# A minibinder against the loop and sheet of a DUF6299 protein

A leucine sits between a glycine and a proline in a greasy loop, beside a stretch of beta sheet. That is the landmark of our site on the target, a DUF6299 family protein from Amycolatopsis. Every structure and outcome here is computed, and nothing has been tested at the bench.

The target: MSKRLATLATILATTGLLAAPPALADTSTITIDASGPLTVASAKVSGTYRCDRPVTPQTVFVSTSLGQNGISRTIGHGTFANCDGQPHSYTASGTFTEPPFVSGPVKATSLLMSLAATGLPLPNFLATATRDLSWQQ

Our starting minibinder, 72 residues long: EEIIFSFAAGDAASEEHYKRQLAFLREKGLEKDAEQYEKAYEQARKEMKAKGITNNFTFDFRMKDGKWTLIQ

Here is the predicted structure of the unmutated complex.
Amino acid sequence: MSKRLATLATILATTGLLAAPPALADTSTITIDASGPLTVASAKVSGTYRCDRPVTPQTVFVSTSLGQNGISRTIGHGTFANCDGQPHSYTASGTFTEPPFVSGPVKATSLLMSLAATGLPLPNFLATATRDLSWQQ
Amino acid sequence: EEIIFSFAAGDAASEEHYKRQLAFLREKGLEKDAEQYEKAYEQARKEMKAKGITNNFTFDFRMKDGKWTLIQ
């Protein structure tokens, strides 16, 4: 005979009442395109990003670095991102003065990052992607 | 008066730069800004480690009349 199962059901129902979706970080994306080998003269990494319009004033950037054997170098000065909920392309390119890379794999890392438009800047990392590419001296 | 301040993170050179900039803010009597910078840097380092972020970056800011703005 069921004895007042309503109390138990009420307890179970309240445990699910406040389930909320994760924070906005789950809606931002960035990718890195495949490419041929990179050189100091042609270090160019491209891809696609998407981010929603910020609720508060923010400056959003795409930054890309190359890493090899524990050494990392950022490509160029970064690119302002257009956060309007639509996909956009980006290109990180620049001339390296003295990259210590050798022929072989390099890891590209692209970062979509926001900074507050006013006050001391607090970085917020919206999305990241990595891809193994080739470096050729 | 204007003050130029650089935020840097991502490697060992960035750690030395952070210590210098923190000391600079304190020398200028900007103790509240120094505390906020310290918290922001530590939070950024923690998040970069948690997400495997190895990029380094530097941002320059201008402070004028108590307001910080990003410059490039």

That leucine is target L120, and binder F5, Y37 and W68 gather around it. The binder's second helix runs past target L122 and F125, while its second strand lays F57 and F59 against target M113 and its neighbours. The loop leading into that strand hydrogen-bonds to the target's sheet. Replacements are always in the binder, and each design is made from and compared with the best so far, which we call the template.

## The second strand and its entry loop

We begin with F57->K and F59->W, and predicted binding is weaker. In the template, both phenylalanines touch target M113, with F57 also reaching F125 and F59 reaching target F61 and L115. The new design cannot be placed reliably. A charge or a bulkier ring could each disturb this oily patch.

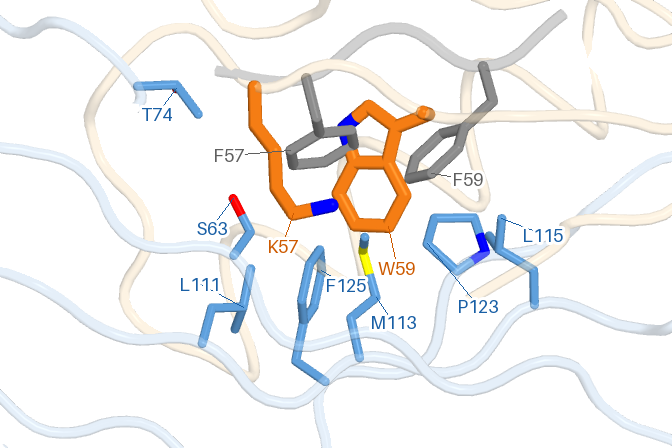
F57->K and F59->W, overlaid on the template's pose near target M113, L115 and F125, with old side chains gray, new ones orange and target residues blue. Only one of the repeated predictions is pictured each time, with dashes for its possible hydrogen bonds; the text counts only contacts that most of the models share.

Next, I53->L with F57->Y gives a predicted loss. I53 lies in the loop against target L111 and T128, beside the patch F57 covers. Moving a branch and adding a hydroxyl look like modest changes, yet no dependable complex emerges, and we cannot say which matters.

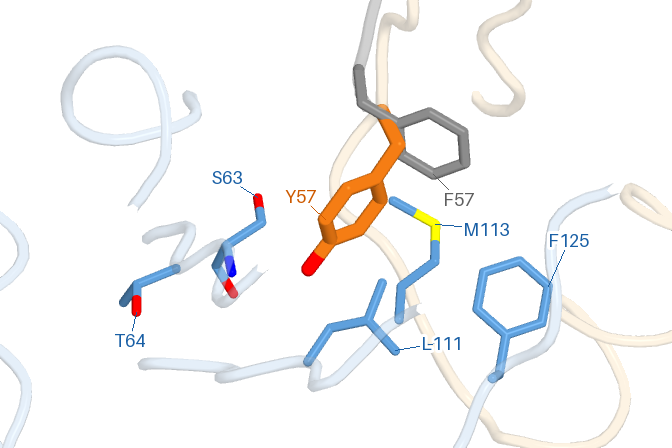
F57->Y, overlaid on the template's pose near target L111, M113 and F125.

Pairing I53->E with F61->V also weakens predicted binding. Glutamate brings charge to the position beside target L111, and valine removes the ring that rests on target P121. Either could be costly, but the binding mode is too uncertain to tell.

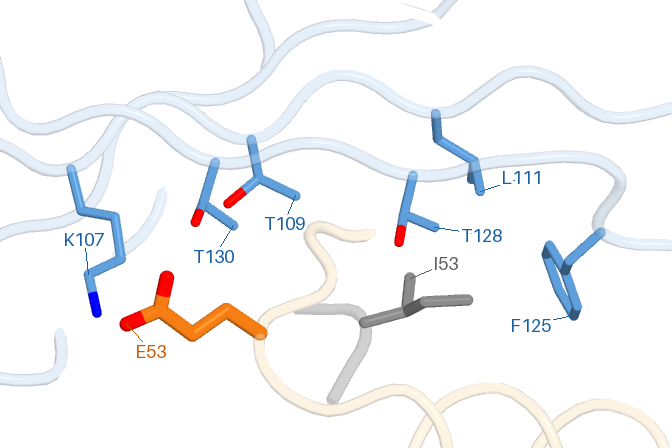
I53->E, overlaid on the template's pose near target T109, L111 and T128.

With N55->Q, predicted binding is essentially unchanged. In the loop, asparagine hydrogen-bonds to target S65 and the backbone of S63 and T109. Glutamine instead bonds to T109 and the backbone of K107, and touches G67, as the binder settles differently. The longer amide seems to trade one set of partners for another. We keep the starting template.

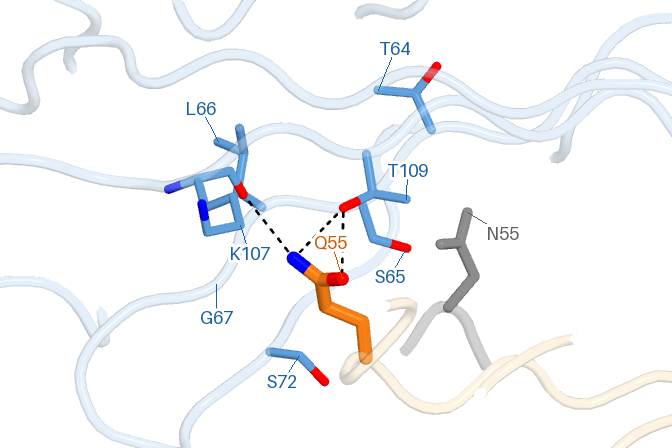
N55->Q among target S65, G67, K107 and T109.

T54->V together with F61->L brings a predicted loss. Loop residue T54 bonds to target S72 through its backbone, which valine could in principle do too. Leucine takes the aromatic ring away from target P121. With no reliable placement, the cause stays open.

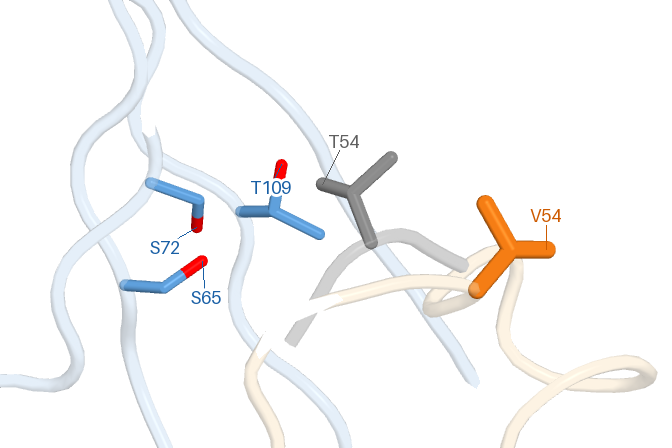
T54->V, overlaid on the template's pose near target S65, S72 and T109.

## The second helix and the neighbouring strands

Now Q43->R, and predicted binding is stronger. Glutamine, in the second helix, has no lasting target contact. Arginine just grazes target P123 and N124, while binder N55 picks up contact with target S72. Its length may help it reach the edge of the site, though such light contact is a thin explanation. This design becomes the template.

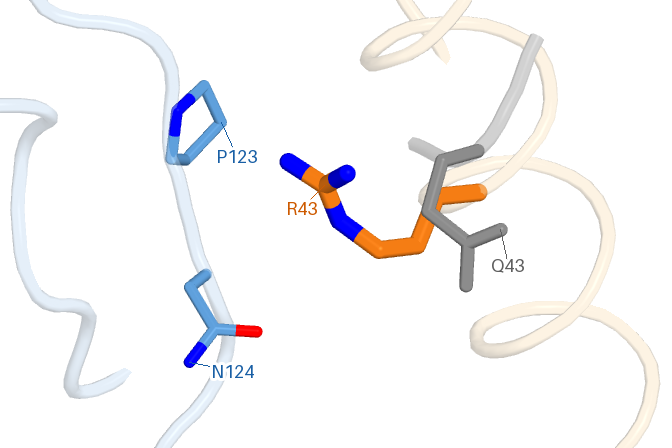
Q43->R beside target P123 and N124.

T58->E with F59->M yields a predicted gain. In the current template, F59 touches target S63 and M113; methionine reaches target F61, M113, L115 and P123. A flexible, oily chain plausibly follows that surface better than a rigid ring. Position 58 gives up a faint contact with target T74, and binder F57 moves from target T64 and S65 toward M113 and P123. Neither replacement is isolated, and both enter the template.

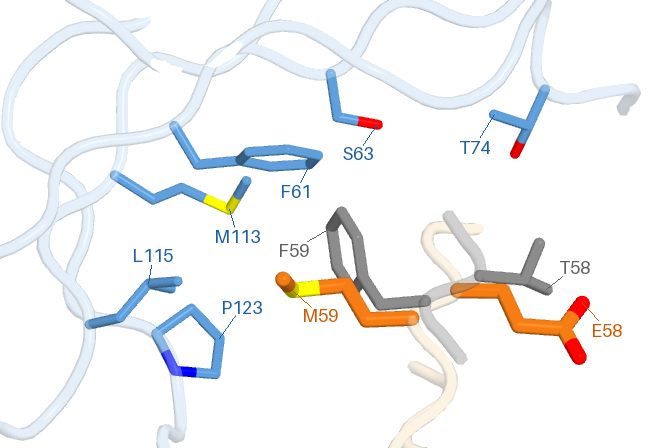
F59->M and T58->E near target F61, T74, M113, L115 and P123.

For F57->Y with W68->Y, the predicted loss is large. F57 now covers target L111, M113, P123 and F125, while W68, in the third strand, covers G119, L120 and P121. The variant has no trustworthy pose. A hydroxyl may be unwelcome in the first patch, and a smaller ring insufficient for the second.

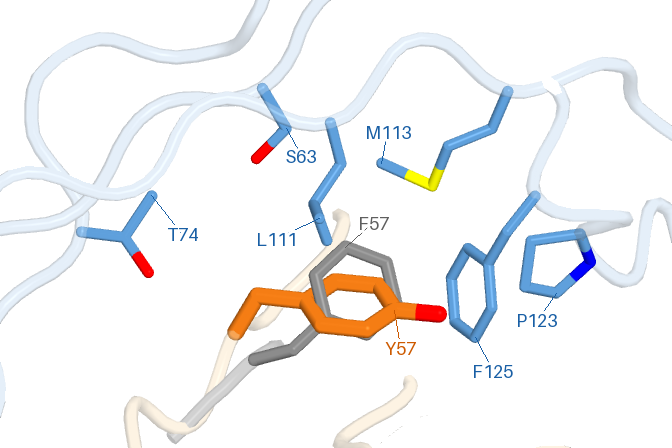
F57->Y near target L111, M113, P123 and F125.

A40->L makes predicted binding much weaker. The helix's alanine touches target L122, and leucine touches both L122 and P123. But binder R43 loses the hydrogen bond and packing it now has with target N124, and binder F61 leaves L120. The larger side chain probably wedges the helix away, so an added contact can cost more than it brings.

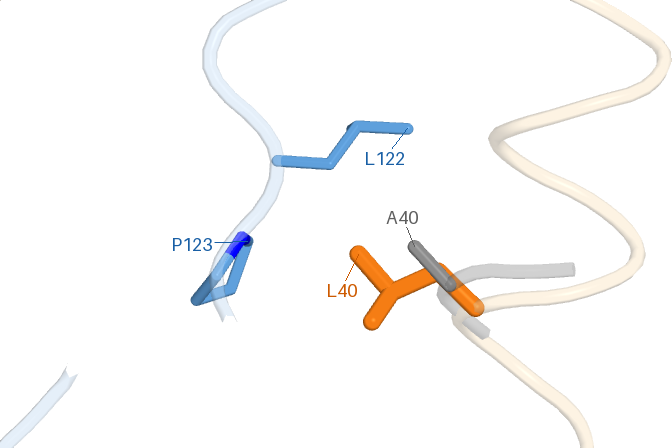
A40->L against target L122 and P123.

F57->K, this time alone, produces a large predicted loss. The ring's contacts with target L111, M113, P123 and F125 give way to a complex that cannot be modelled with any certainty. Lysine is probably a poor substitute because it offers no flat hydrophobic face and carries a charge that prefers water.

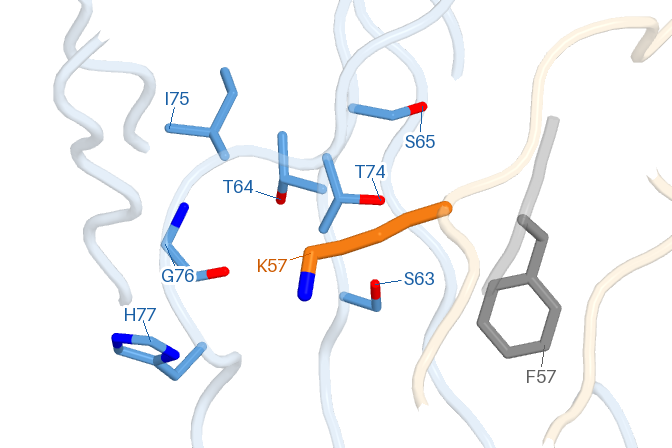
F57->K, overlaid on the template's pose near target S63, S65, T74 and H77.

## The first strand, the entry loop and the helices

A8->G with N56->A gives a large predicted gain. Position 8, in the first strand, has no stable target contact before or after, and loop position 56 keeps its backbone hydrogen bond to target S72. The changes are elsewhere: binder F5 gains target P121 and L122, and D33 gains L120, while F57, F61 and W68 give up some contact. Smaller side chains may let the binder settle better, but the contacts do not establish why, or which replacement helps. Both join the template.

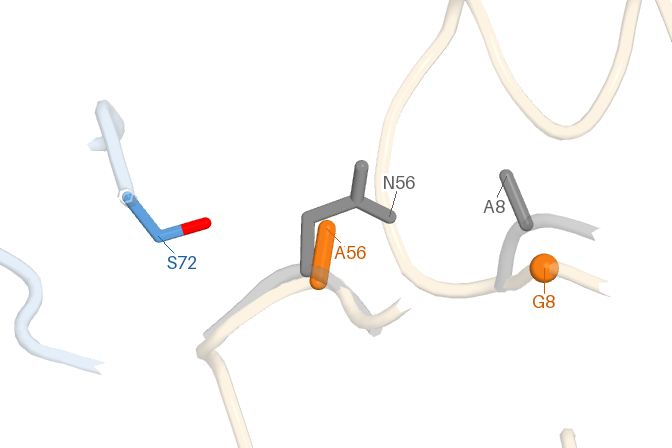
N56->A and A8->G, shown with target S72.

Predicted binding falls sharply with Q36->F and A40->P. Both sit in the second helix, where Q36 brushes target L122 and A40 rests against it. No credible pose remains. Proline tends to break helices, and phenylalanine may crowd the same spot.

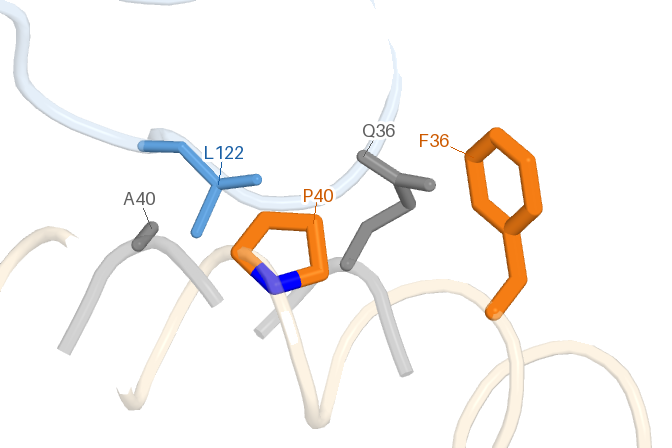
A40->P and Q36->F beside target L122.

L25->Q also carries a large predicted loss. This first-helix leucine only skims target L120, and glutamine holds no contact. Yet the binder moves, with F5 losing target L120 and L122, and F7 losing L122. The leucine may support the binder's own core, holding those rings in position.

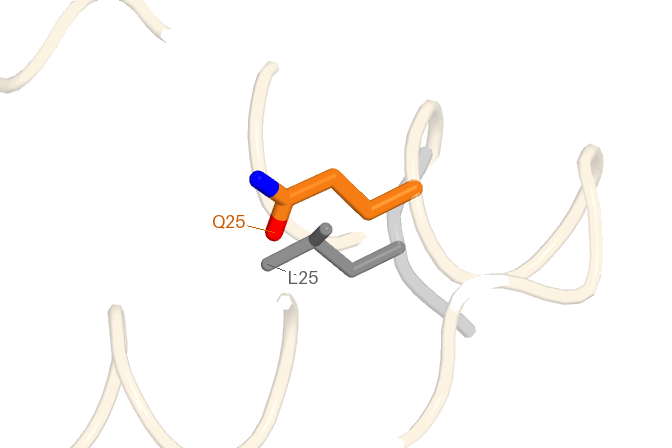
L25->Q, with the old binder overlaid on the new pose and no target residue near enough to draw.

## Around target F125, the sheet and L120

With E47->Q and A56->Q, predicted binding is far weaker. In the helix, Q47 keeps contact with target F125 and adds a hydrogen bond to its backbone; Q56 keeps the backbone bond to S72. However, binder F5 loses target P121, F7 loses L122 and M59 loses L115. New hydrogen bonds apparently fail to repay that hydrophobic contact, though we cannot assign it to either replacement.

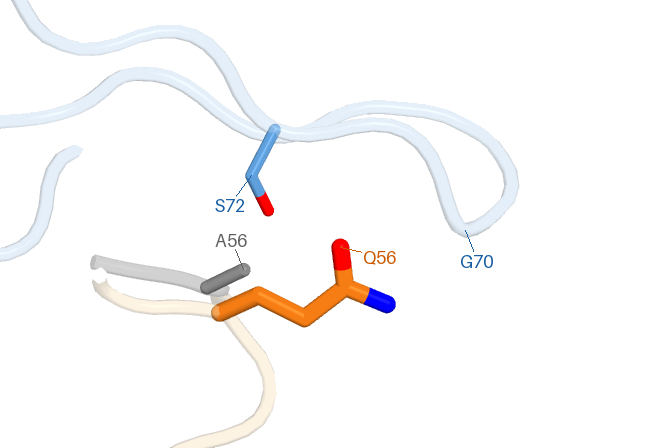
A56->Q near target G70 and S72.

D33->F with F57->M results in a large predicted loss. Helix position 33 touches target L120 either way. Methionine at 57 keeps target L111 and F125 but lets go of M113. That suggests the ring's shape matters as well as its greasiness, although the change at 33 may account for the result.

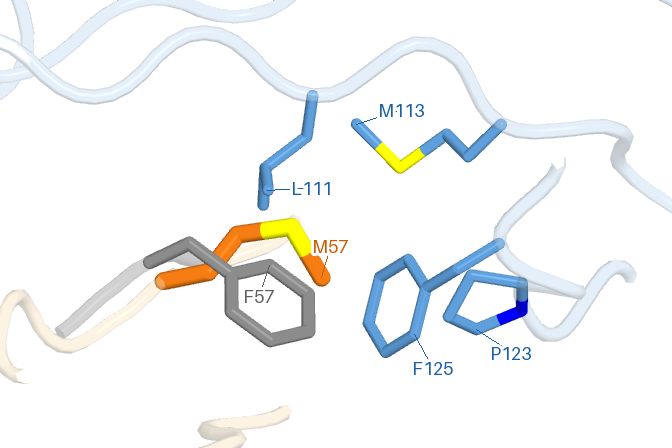
F57->M near target L111, M113, P123 and F125.

N55->D weakens predicted binding greatly. In this template, asparagine hydrogen-bonds to target S65, T109 and the backbone of S65 and K107. Aspartate loses that whole network and merely touches S72. Its shape is nearly the same, but it is charged and cannot donate a hydrogen bond. Glutamine can donate, which may explain why it was tolerated earlier.

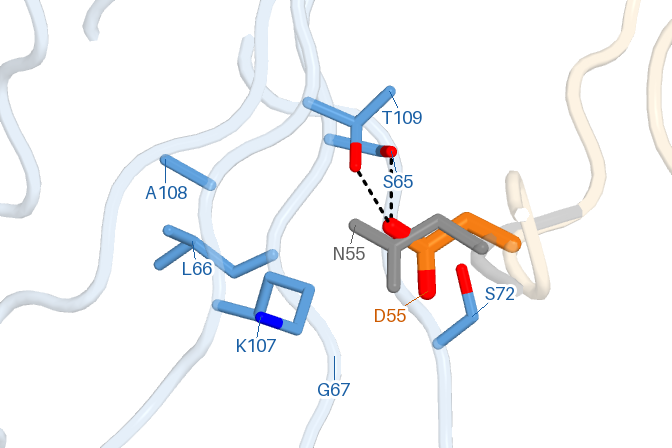
N55->D among target S65, S72, K107 and T109.

Y37->R with F61->E is a large predicted loss. In the template, helix residue Y37 lies against target L122, and binder F61 against L115 and P121. Both rings become charged side chains facing nonpolar surface, a likely reason the design finds no convincing placement.

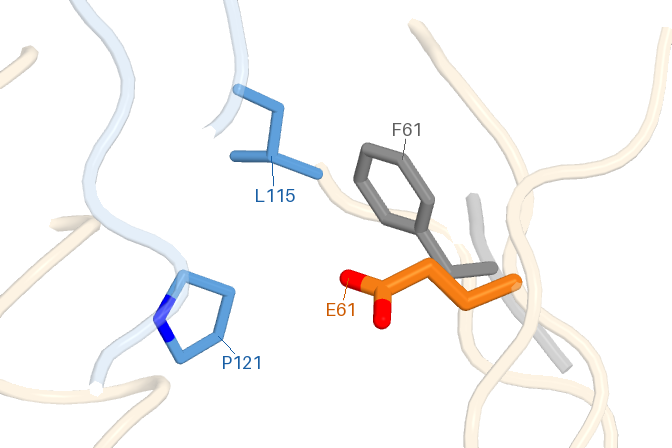
Binder F61->E near target L115 and P121.

D33->L leaves predicted binding much weaker. Leucine touches target L120 just as aspartate does, and binder W68 even gains a hydrogen bond to the backbone of target G119. The contacts do not explain this one. Aspartate may serve the binder's own structure, which would also fit the earlier design with phenylalanine here.

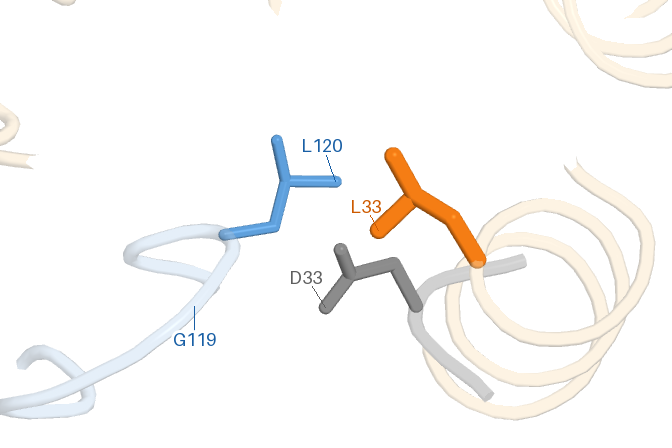
D33->L beside target G119 and L120.

E47->L gives a large predicted loss. Leucine preserves the contact with target F125, but binder R43 loses its hydrogen bond to the backbone of target P123, F5 loses P121 and binder F61 loses L115. E47 lies one helical turn from R43, so its charge might steady that arginine. Glutamine would lack that charge too.

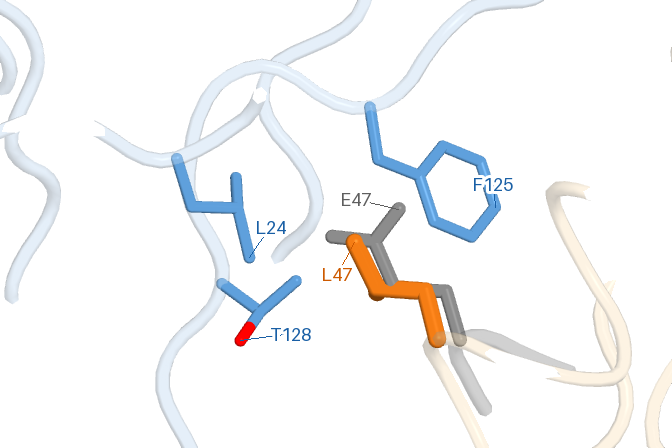
E47->L near target F125 and T128.

## What the target wants

The best design overall is the template formed when A8->G and N56->A joined Q43->R, T58->E and F59->M. Its predicted binding is far stronger than the start's, and its interface is modelled with confidence.

Its sequence: EEIIFSFGAGDAASEEHYKRQLAFLREKGLEKDAEQYEKAYERARKEMKAKGITNAFEMDFRMKDGKWTLIQ

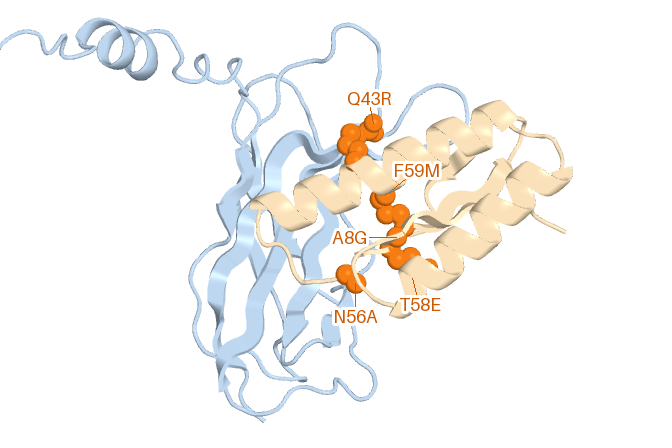
The whole final complex, with the target pale blue, the binder pale orange and side chains that differ from the start as orange spheres.

The predictions favor a hydrophobic cover for the target's stretch from L120 to P123, supplied here by binder F5, F7, Y37, F61 and W68, with a small alanine at 40 against target L122. On the target's sheet, they favor phenylalanine at binder 57, over L111, M113 and F125. Methionine at 59 fits over target M113 and L115, though it arrived with another replacement. Binder I53 and M48 complete the cover near target T128 and F125.

At the polar margins, the predictions favor a neutral amide at binder 55 for target S65, K107 and T109, and arginine at 43 for P123 and N124. The binder's backbone at 56 bonds to target S72, and the best design has small residues at both 56 and 8.

They argue against charge at binder 55 or 57, extra bulk at 40, and a polar replacement for L25. They also favor keeping binder D33 and E47: although each touches a hydrophobic target residue, leucine at either position brings a large predicted loss.